A minibinder against a Nudix hydrolase domain protein

The binder covers a surface where several loops surround a stretch of beta strand. One loop presents aromatic rings and a proline, another is rich in arginine, and nonpolar patches and glutamates lie nearby. This surface belongs to a Nudix hydrolase domain-containing protein from an unclassified member of the Chloroflexota, and the sequence shown may be just one domain of it.

Target sequence: MQRMAYRVAGRLPSPLKRLIVRVHEAKFLVGVLGVVTDAEGRVLLFRHTYRPFAPWGLPSGLLKPNESPGDAIVREVREETGLTVEFVDILDVRSAARPRRLDVWLRCRALGGTVTPSPEVEDAAFFEFDSLPPLIVEQERFLRQHRSRLQS

Starting binder sequence: SEEKKKQLKEFLDSYEKFALKKAGDDEEVKKKISEAIAEMEKIAEENKGNKEKTEEKLYELVDTVEFEGHDEILYKHIGSMPEHLIYYIEKN

Backbone model:
Amino acid sequence: MQRMAYRVAGRLPSPLKRLIVRVHEAKFLVGVLGVVTDAEGRVLLFRHTYRPFAPWGLPSGLLKPNESPGDAIVREVREETGLTVEFVDILDVRSAARPRRLDVWLRCRALGGTVTPSPEVEDAAFFEFDSLPPLIVEQERFLRQHRSRLQS
Amino acid sequence: SEEKKKQLKEFLDSYEKFALKKAGDDEEVKKKISEAIAEMEKIAEENKGNKEKTEEKLYELVDTVEFEGHDEILYKHIGSMPEHLIYYIEKN
Repeated sequence: MQRMAYRVAGRLPSPLKRLIVRVHEAKFLVGVLGVVTDAEGRVLLFRHTYRPFAPWGLPSGLLKPNESPGDAIVREVREETGLTVEFVDILDVRSAARPRRLDVWLRCRALGGTVTPSPEVEDAAFFEFDSLPPLIVEQERFLRQHRSRLQS
Repeated sequence: SEEKKKQLKEFLDSYEKFALKKAGDDEEVKKKISEAIAEMEKIAEENKGNKEKTEEKLYELVDTVEFEGHDEILYKHIGSMPEHLIYYIEKN
């Protein structure tokens, strides 16, 4: 089916060809996750209001058009908690379990601010790496796998 | 068991209640929330005892809801549920 559509598109004017390709190409959501550390090497976690089990997790959100992954995490943290952070570098890019989602994992550094709860995040706090609260398996594994880099 | 089934329903109802509150007066989004939650319960019941199949079906559902819904509330509250539901099932 996809090969047939591309073959037909090759015989059409360029604008129509681009439209047909756009309709048939797979599209992905791009998620961003932030591992934010403070000067003591503690990890920032959000406590989500709607998670009755394992409420703590890494800051995260979707990448918006015309926005870098670093800008996305800075925006998400400010919007949900009022904290200011800065992007440092990309830790990894992983396929999520979802068929059409890609996750960009970012290293960030805390700059300051006072936690202000939001409708979706009731608290945010920094945790010692050896005393993290329960997280979903993917996030626990990621932090363990990258611990040495995060603490350098 | 019937006790595990009741606990699952209570978990899903709690998630739904919060998501519906966030949707406010948006009846279209509220309908999509309730439909997605009902489908998640169905997936869990129909694939009971098969964790891998349950995970696959949940991720397929939320992928559709996120991609076709085009609404931040659906993404934030329904789109994140597979990870939390699977975590809940594993811990209970």

At the outset, the binder's first helix lies against the target's Y50, P52 and F53, and its third helix meets the loop from R98 to R100. Its fourth helix reaches from the target's strands to L135 and I136. Every edit is made to the binder. All structures and binding changes described here are a computational model's predictions rather than observations.

Step 1. With Y15F and H77F together, predicted affinity is much higher. In the first helix, Y15 lies against the target's Y50 and P52, whereas F15 keeps only Y50. In the fourth, H77 touches the target's Y50 and E120, but F77 has no lasting contact. The binder also shifts, bringing its Y59 and V62 against the target's P99. Both edits make a ring less polar, which may favor the new placement, but the contacts do not clearly explain the gain or apportion it. Both are kept, making this the best design so far.

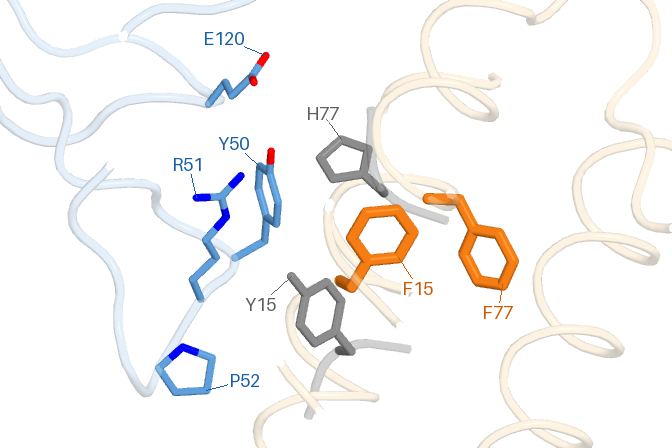
Y15F and H77F near the target's Y50, R51, P52 and E120, with old side chains gray, new ones orange and target residues blue. Throughout, dashed lines are the polar contacts of just the one model drawn; the text follows the consensus of the predictions, so the two can differ.

Step 2. The combination of S14F, D63M and Y75V is predicted to weaken binding greatly. The variant has no reliable placement, so only the old contacts can guide interpretation. S14 touches the target's P52, and D63 sits by its P99 and R100. Y75, in the fourth helix, rests on the target's L29, G31, G61, L62 and R101 and hydrogen-bonds to R101 and D103. A short valine could hardly fill that space, though any of the edits may be responsible. None is kept.

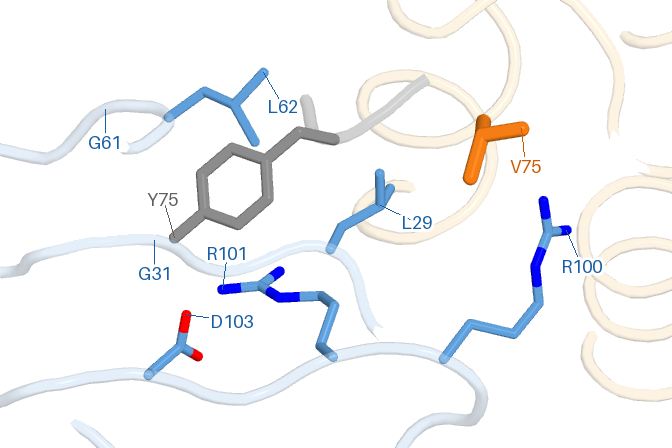
Y75V, laid onto the earlier pose, with the target's L29, G31, G61, L62, R101 and D103.

Step 3. F11I is made alone, and computed binding goes down sharply. F11, in the first helix, lies against the target's P52 and F53, and with isoleucine the model finds no convincing complex. In this version of the binder, the flat ring may provide support that a smaller, branched side chain cannot. F11 stays.

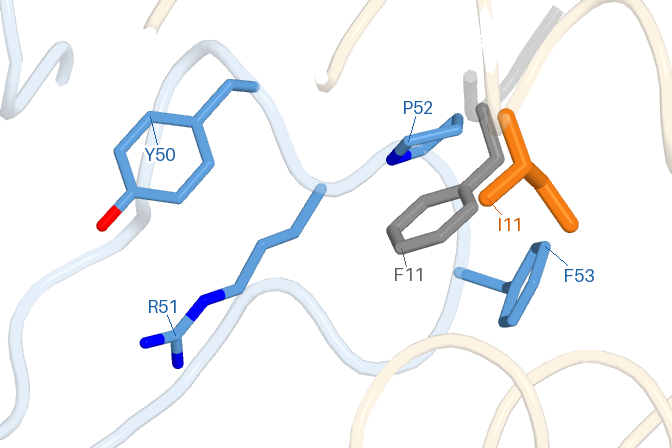
F11I, superimposed on the earlier pose, beside the target's P52 and F53.

Step 4. After E72P and E83R, both in the fourth helix, predicted affinity falls steeply. E72 touches the target's L62, while E83 lies on its I136 and forms a salt bridge with R98, despite the like charge of E138 nearby. Arginine might suit E138 but would repel R98, and proline could distort the helix. The variant's position is too uncertain to tell these effects apart, and it is dropped.

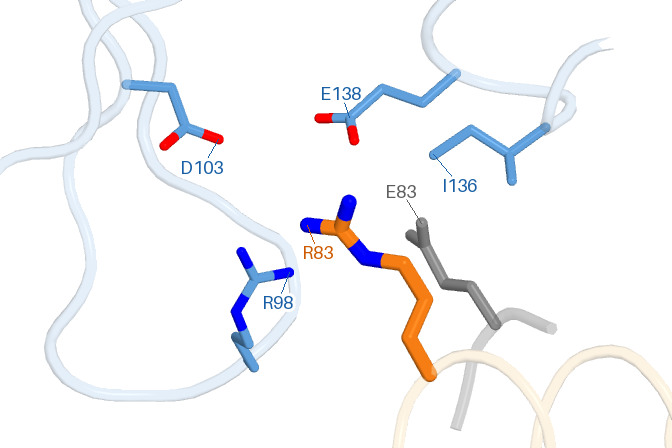
E83R among the target's R98, D103, I136 and E138.

Step 5. Together, F15M, Y59D and Y75F are predicted to be very harmful. No dependable pose emerges. The edits remove the ring that meets the target's Y50, the third-helix ring that lies along its R98 and P99, and the hydroxyl available to its R101 and D103. Even the mild change at position 75 could therefore matter, but its effect is not isolated. All are discarded.

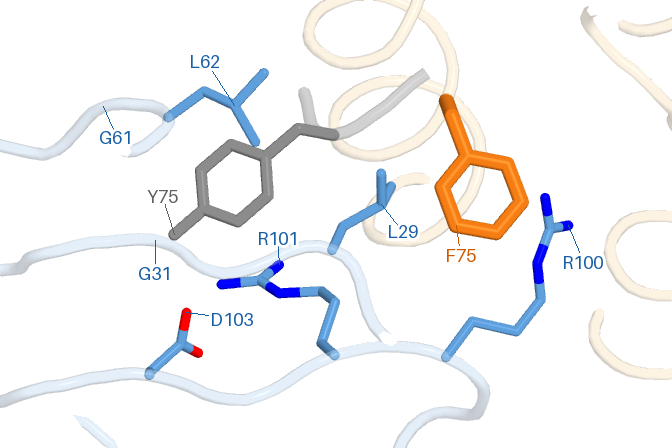
Y75F, placed on the earlier pose, with the target's L29, L62, R101 and D103.

Step 6. Predicted affinity is far lower with S14I and Y88I. S14 in the first helix touches the target's P52, and Y88 in the fourth touches F53 of the same loop. Isoleucine branches close to the backbone, so it may crowd the first site or cover the second poorly. The model cannot place this variant with confidence, and the best design so far stands.

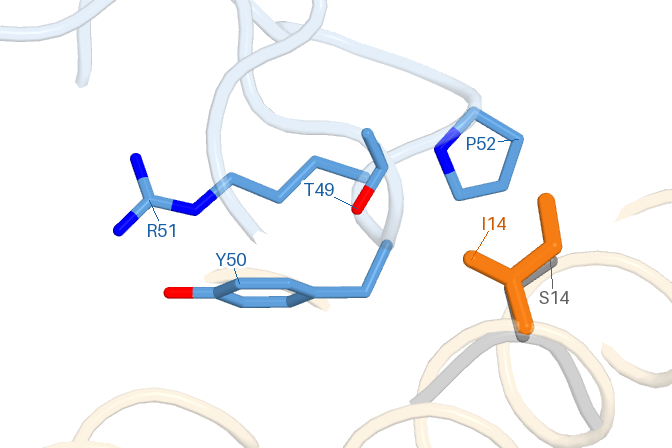
S14I, overlaid on the earlier pose, next to the target's T49, Y50, R51 and P52.

Step 7. E10D, F15G and K76P are predicted to weaken binding severely. The bound arrangement becomes uncertain. E10 only grazes the target's P52, but F15 rests on its Y50 and K76 makes a salt bridge with its E120. Glycine and proline give up those interactions and both tend to destabilize helices, making them the likelier causes. The edits are not retained.

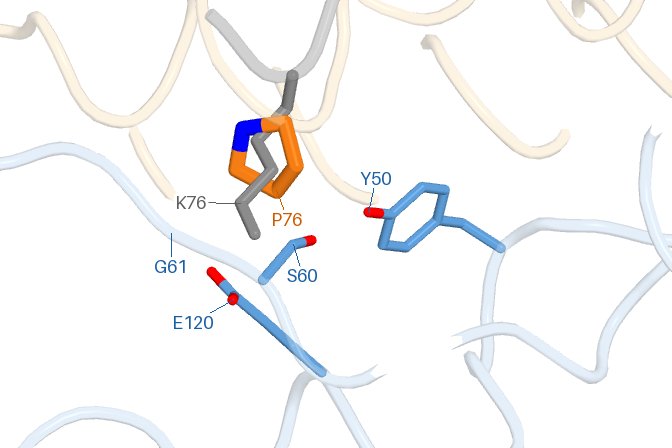
K76P near the target's Y50, S60, G61 and E120.

Step 8. With L74E and K76E in the fourth helix, computed binding goes down. Like the leucine it replaces, E74 touches the target's L29, and it adds a salt bridge to R100. E76 gives up the target's E120 for a salt bridge to R51 and a hydrogen bond to Y50. Elsewhere, the binder's D63 gains a salt bridge to R100 as E66 loses one, F15 leaves the target's Y50, and E72 comes near the like-charged E120. The new charge pairs apparently fail to repay the lost packing and added repulsion, and both edits are set aside.

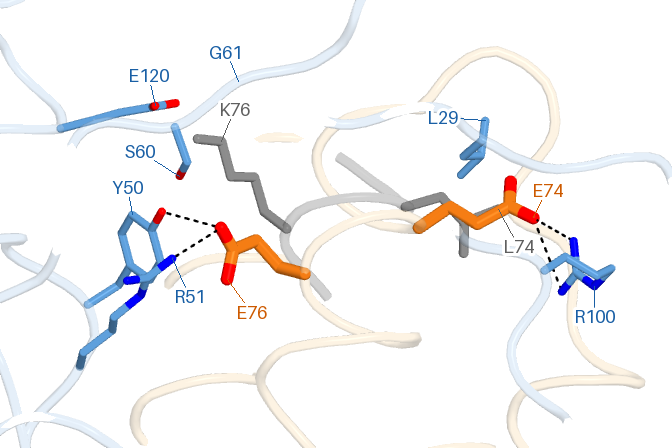
K76E and L74E with the target's L29, Y50, R51, R100 and E120.

Step 9. S14R by itself is predicted to be harmless, leaving binding about the same. Serine touches only the target's P52, while the longer arginine also lies against Y50. There is evidently room for it, but the extra contact brings no clear benefit. The best design so far keeps its serine.

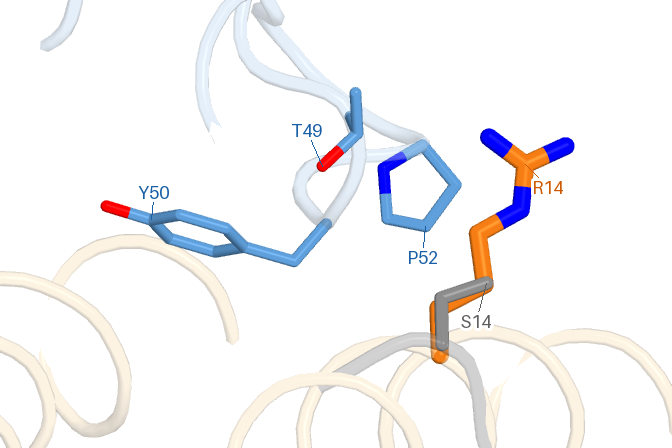
S14R beside the target's T49, Y50 and P52.

Step 10. When S14R is combined with L12I and I37F, predicted affinity rises. R14 again meets the target's Y50 and P52, and now hydrogen-bonds to the backbone of T49. Positions 12 and 37, in the first and second helices, have no persistent target contact before or after. The binder's F15 gains the target's R51 and P52, and F18 trades E120 for T49, while Y59 and V62 leave P99. Since arginine alone is neutral, one or both of the other edits may help indirectly, perhaps by adjusting how the first helix sits. All three enter the best design so far.

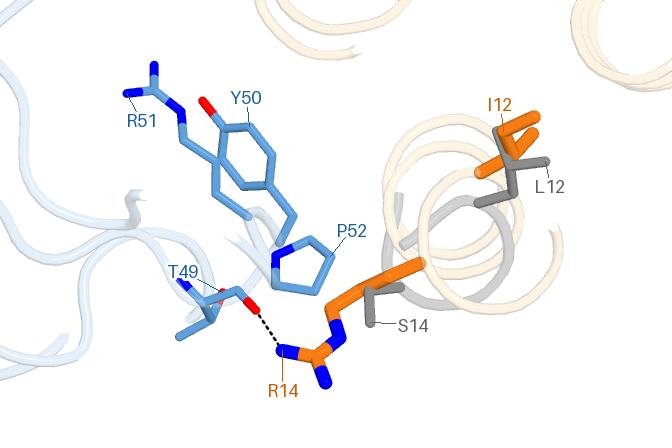
S14R and L12I, shown with the target's T49, Y50, R51 and P52.

Step 11. Predicted affinity falls a long way with F11L, R14I and E68D. The model offers no trustworthy complex. Isoleucine at 14 cannot make arginine's side-chain hydrogen bond to the target's T49, and leucine at 11 changes the shape presented to P52 and F53. E68, in a binder loop, has no regular target contact to lose. The first-helix edits are the more obvious suspects, but the cause is unresolved and none is kept.

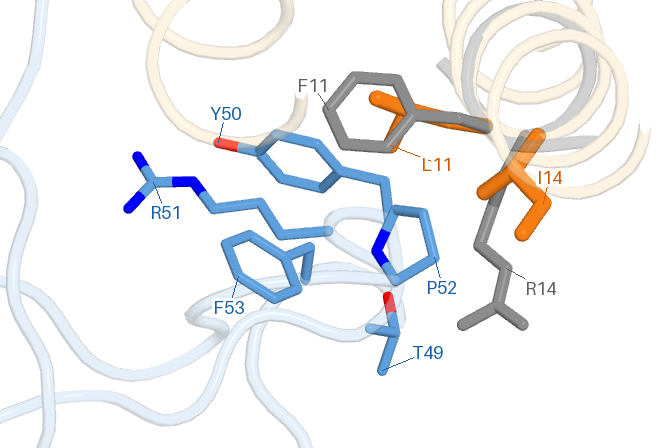
R14I and F11L, laid onto the earlier pose, along the target's T49, Y50, P52 and F53.

Step 12. The pair R14Y and Y88F is predicted to be strongly harmful. Again the binder's position is in doubt. A rigid tyrosine may be unable to follow arginine's path past the target's Y50 and P52 to the T49 backbone. Phenylalanine at 88 retains a ring that could meet the target's F53, but lacks the hydroxyl. Either change could contribute, and both are dropped.

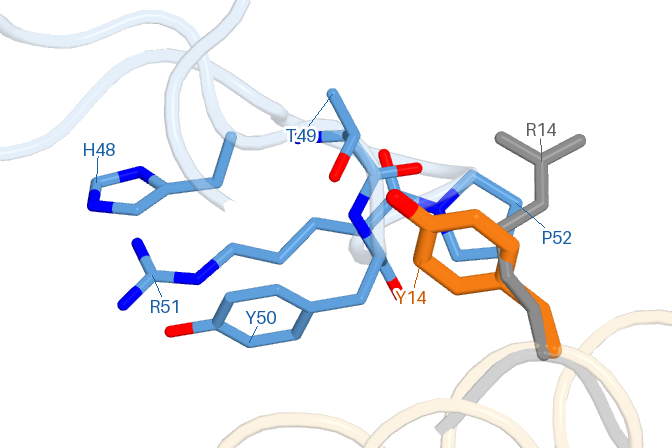
R14Y, superimposed on the earlier pose, by the target's H48, T49, Y50 and P52.

Step 13. F11I is tried again, and is predicted to strengthen binding. I11 keeps phenylalanine's contacts with the target's P52 and F53, and the binder's E10 settles against P52 as F15 leaves it. The same edit is predicted to be very harmful in step 3, and the starting points differ only at positions 12, 14 and 37. Those changes may seat the helix so that a smaller side chain fits, although the contacts alone do not account for the reversal. I11 joins the best design so far.

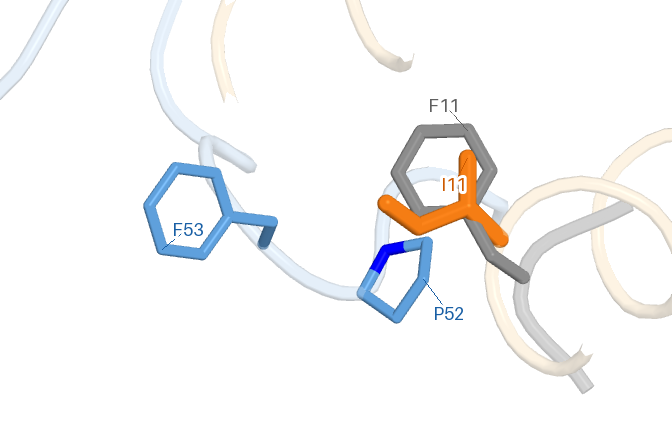
F11I against the target's P52 and F53.

Step 14. With K91F, at the end of the fourth helix, predicted affinity is lower. K91 lies against the target's F53, probably through its flexible hydrocarbon stem. The new ring does not take over that contact and merely brushes the target's V137, from which the binder's Y87 withdraws. A more hydrophobic side chain seems to be of little use if it cannot reach its partner. Lysine stays.

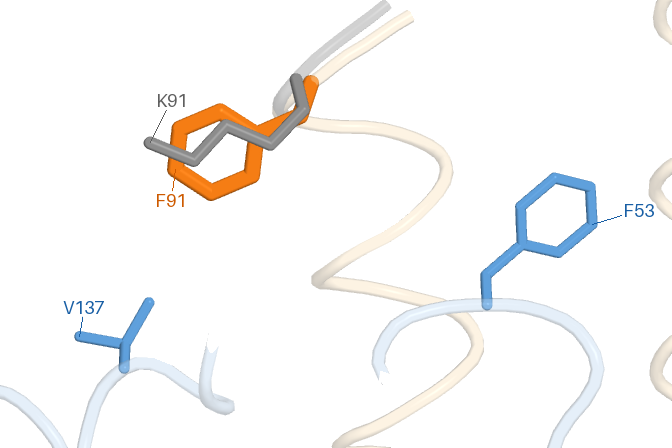
K91F with the target's F53 and V137.

Step 15. F18Y, Y87E and Y88E send computed binding down sharply. No credible pose remains. Y87 spans the target's F53, A54, L135, I136 and V137, and Y88 also rests on F53. Glutamates would bring charge to this nonpolar patch and remove the rings that cover it. That is a plausible cause, though the hydroxyl added to F18, beside the target's T49 and Y50, is not tested separately. These edits are discarded.

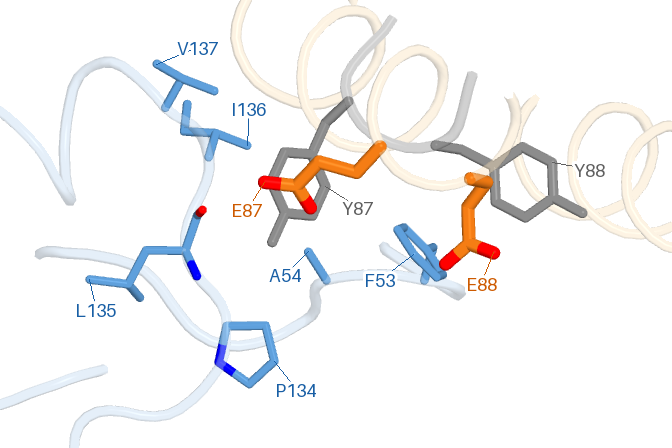
Y87E and Y88E, overlaid on the earlier pose, with the target's F53, A54, L135, I136 and V137.

The best design overall comes from step 13 and carries F11I, L12I, S14R, Y15F, I37F and H77F. Its predicted affinity is far higher than that of the starting binder, and its interface is modelled with confidence.

Final binder sequence: SEEKKKQLKEIIDRFEKFALKKAGDDEEVKKKISEAFAEMEKIAEENKGNKEKTEEKLYELVDTVEFEGHDEILYKFIGSMPEHLIYYIEKN

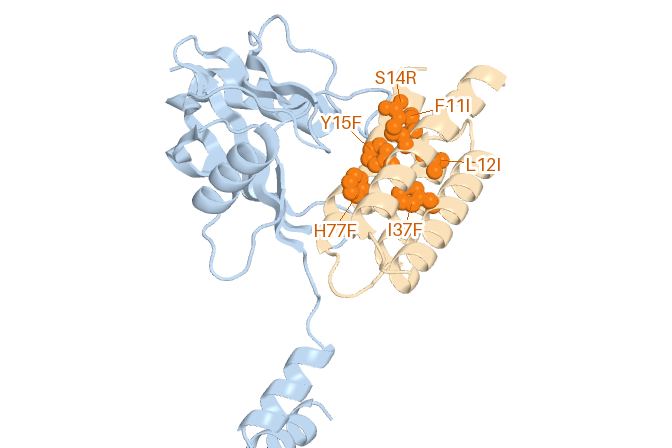
The whole final complex, with the target pale blue, the binder pale orange and side chains that differ from the start as orange spheres.

The predictions favor a binder that grips the target's T49 to A54 loop with both its first and fourth helices. Phenylalanines at binder positions 15, 18 and 77 meet the target's Y50 in the final model, and a long arginine at 14 reaches the T49 backbone. Position 11 suits a nonpolar side chain against P52 and F53, with isoleucine favored only after the edits at 12, 14 and 37. On the fourth helix, the models favor keeping Y75 over the target's strands, Y87 across its nonpolar patch, and Y88 and K91 against F53. Charge pairs complete the modelled interface, with the binder's K22 and K76 facing the target's E120, and D63 facing R100.

The predictions argue against proline or glycine in the contacting helices, acids in place of interface aromatics or at 74 and 76 together, and phenylalanine at 91. Except for the last, these cautions rest on combined edits and so apply less firmly to any single position.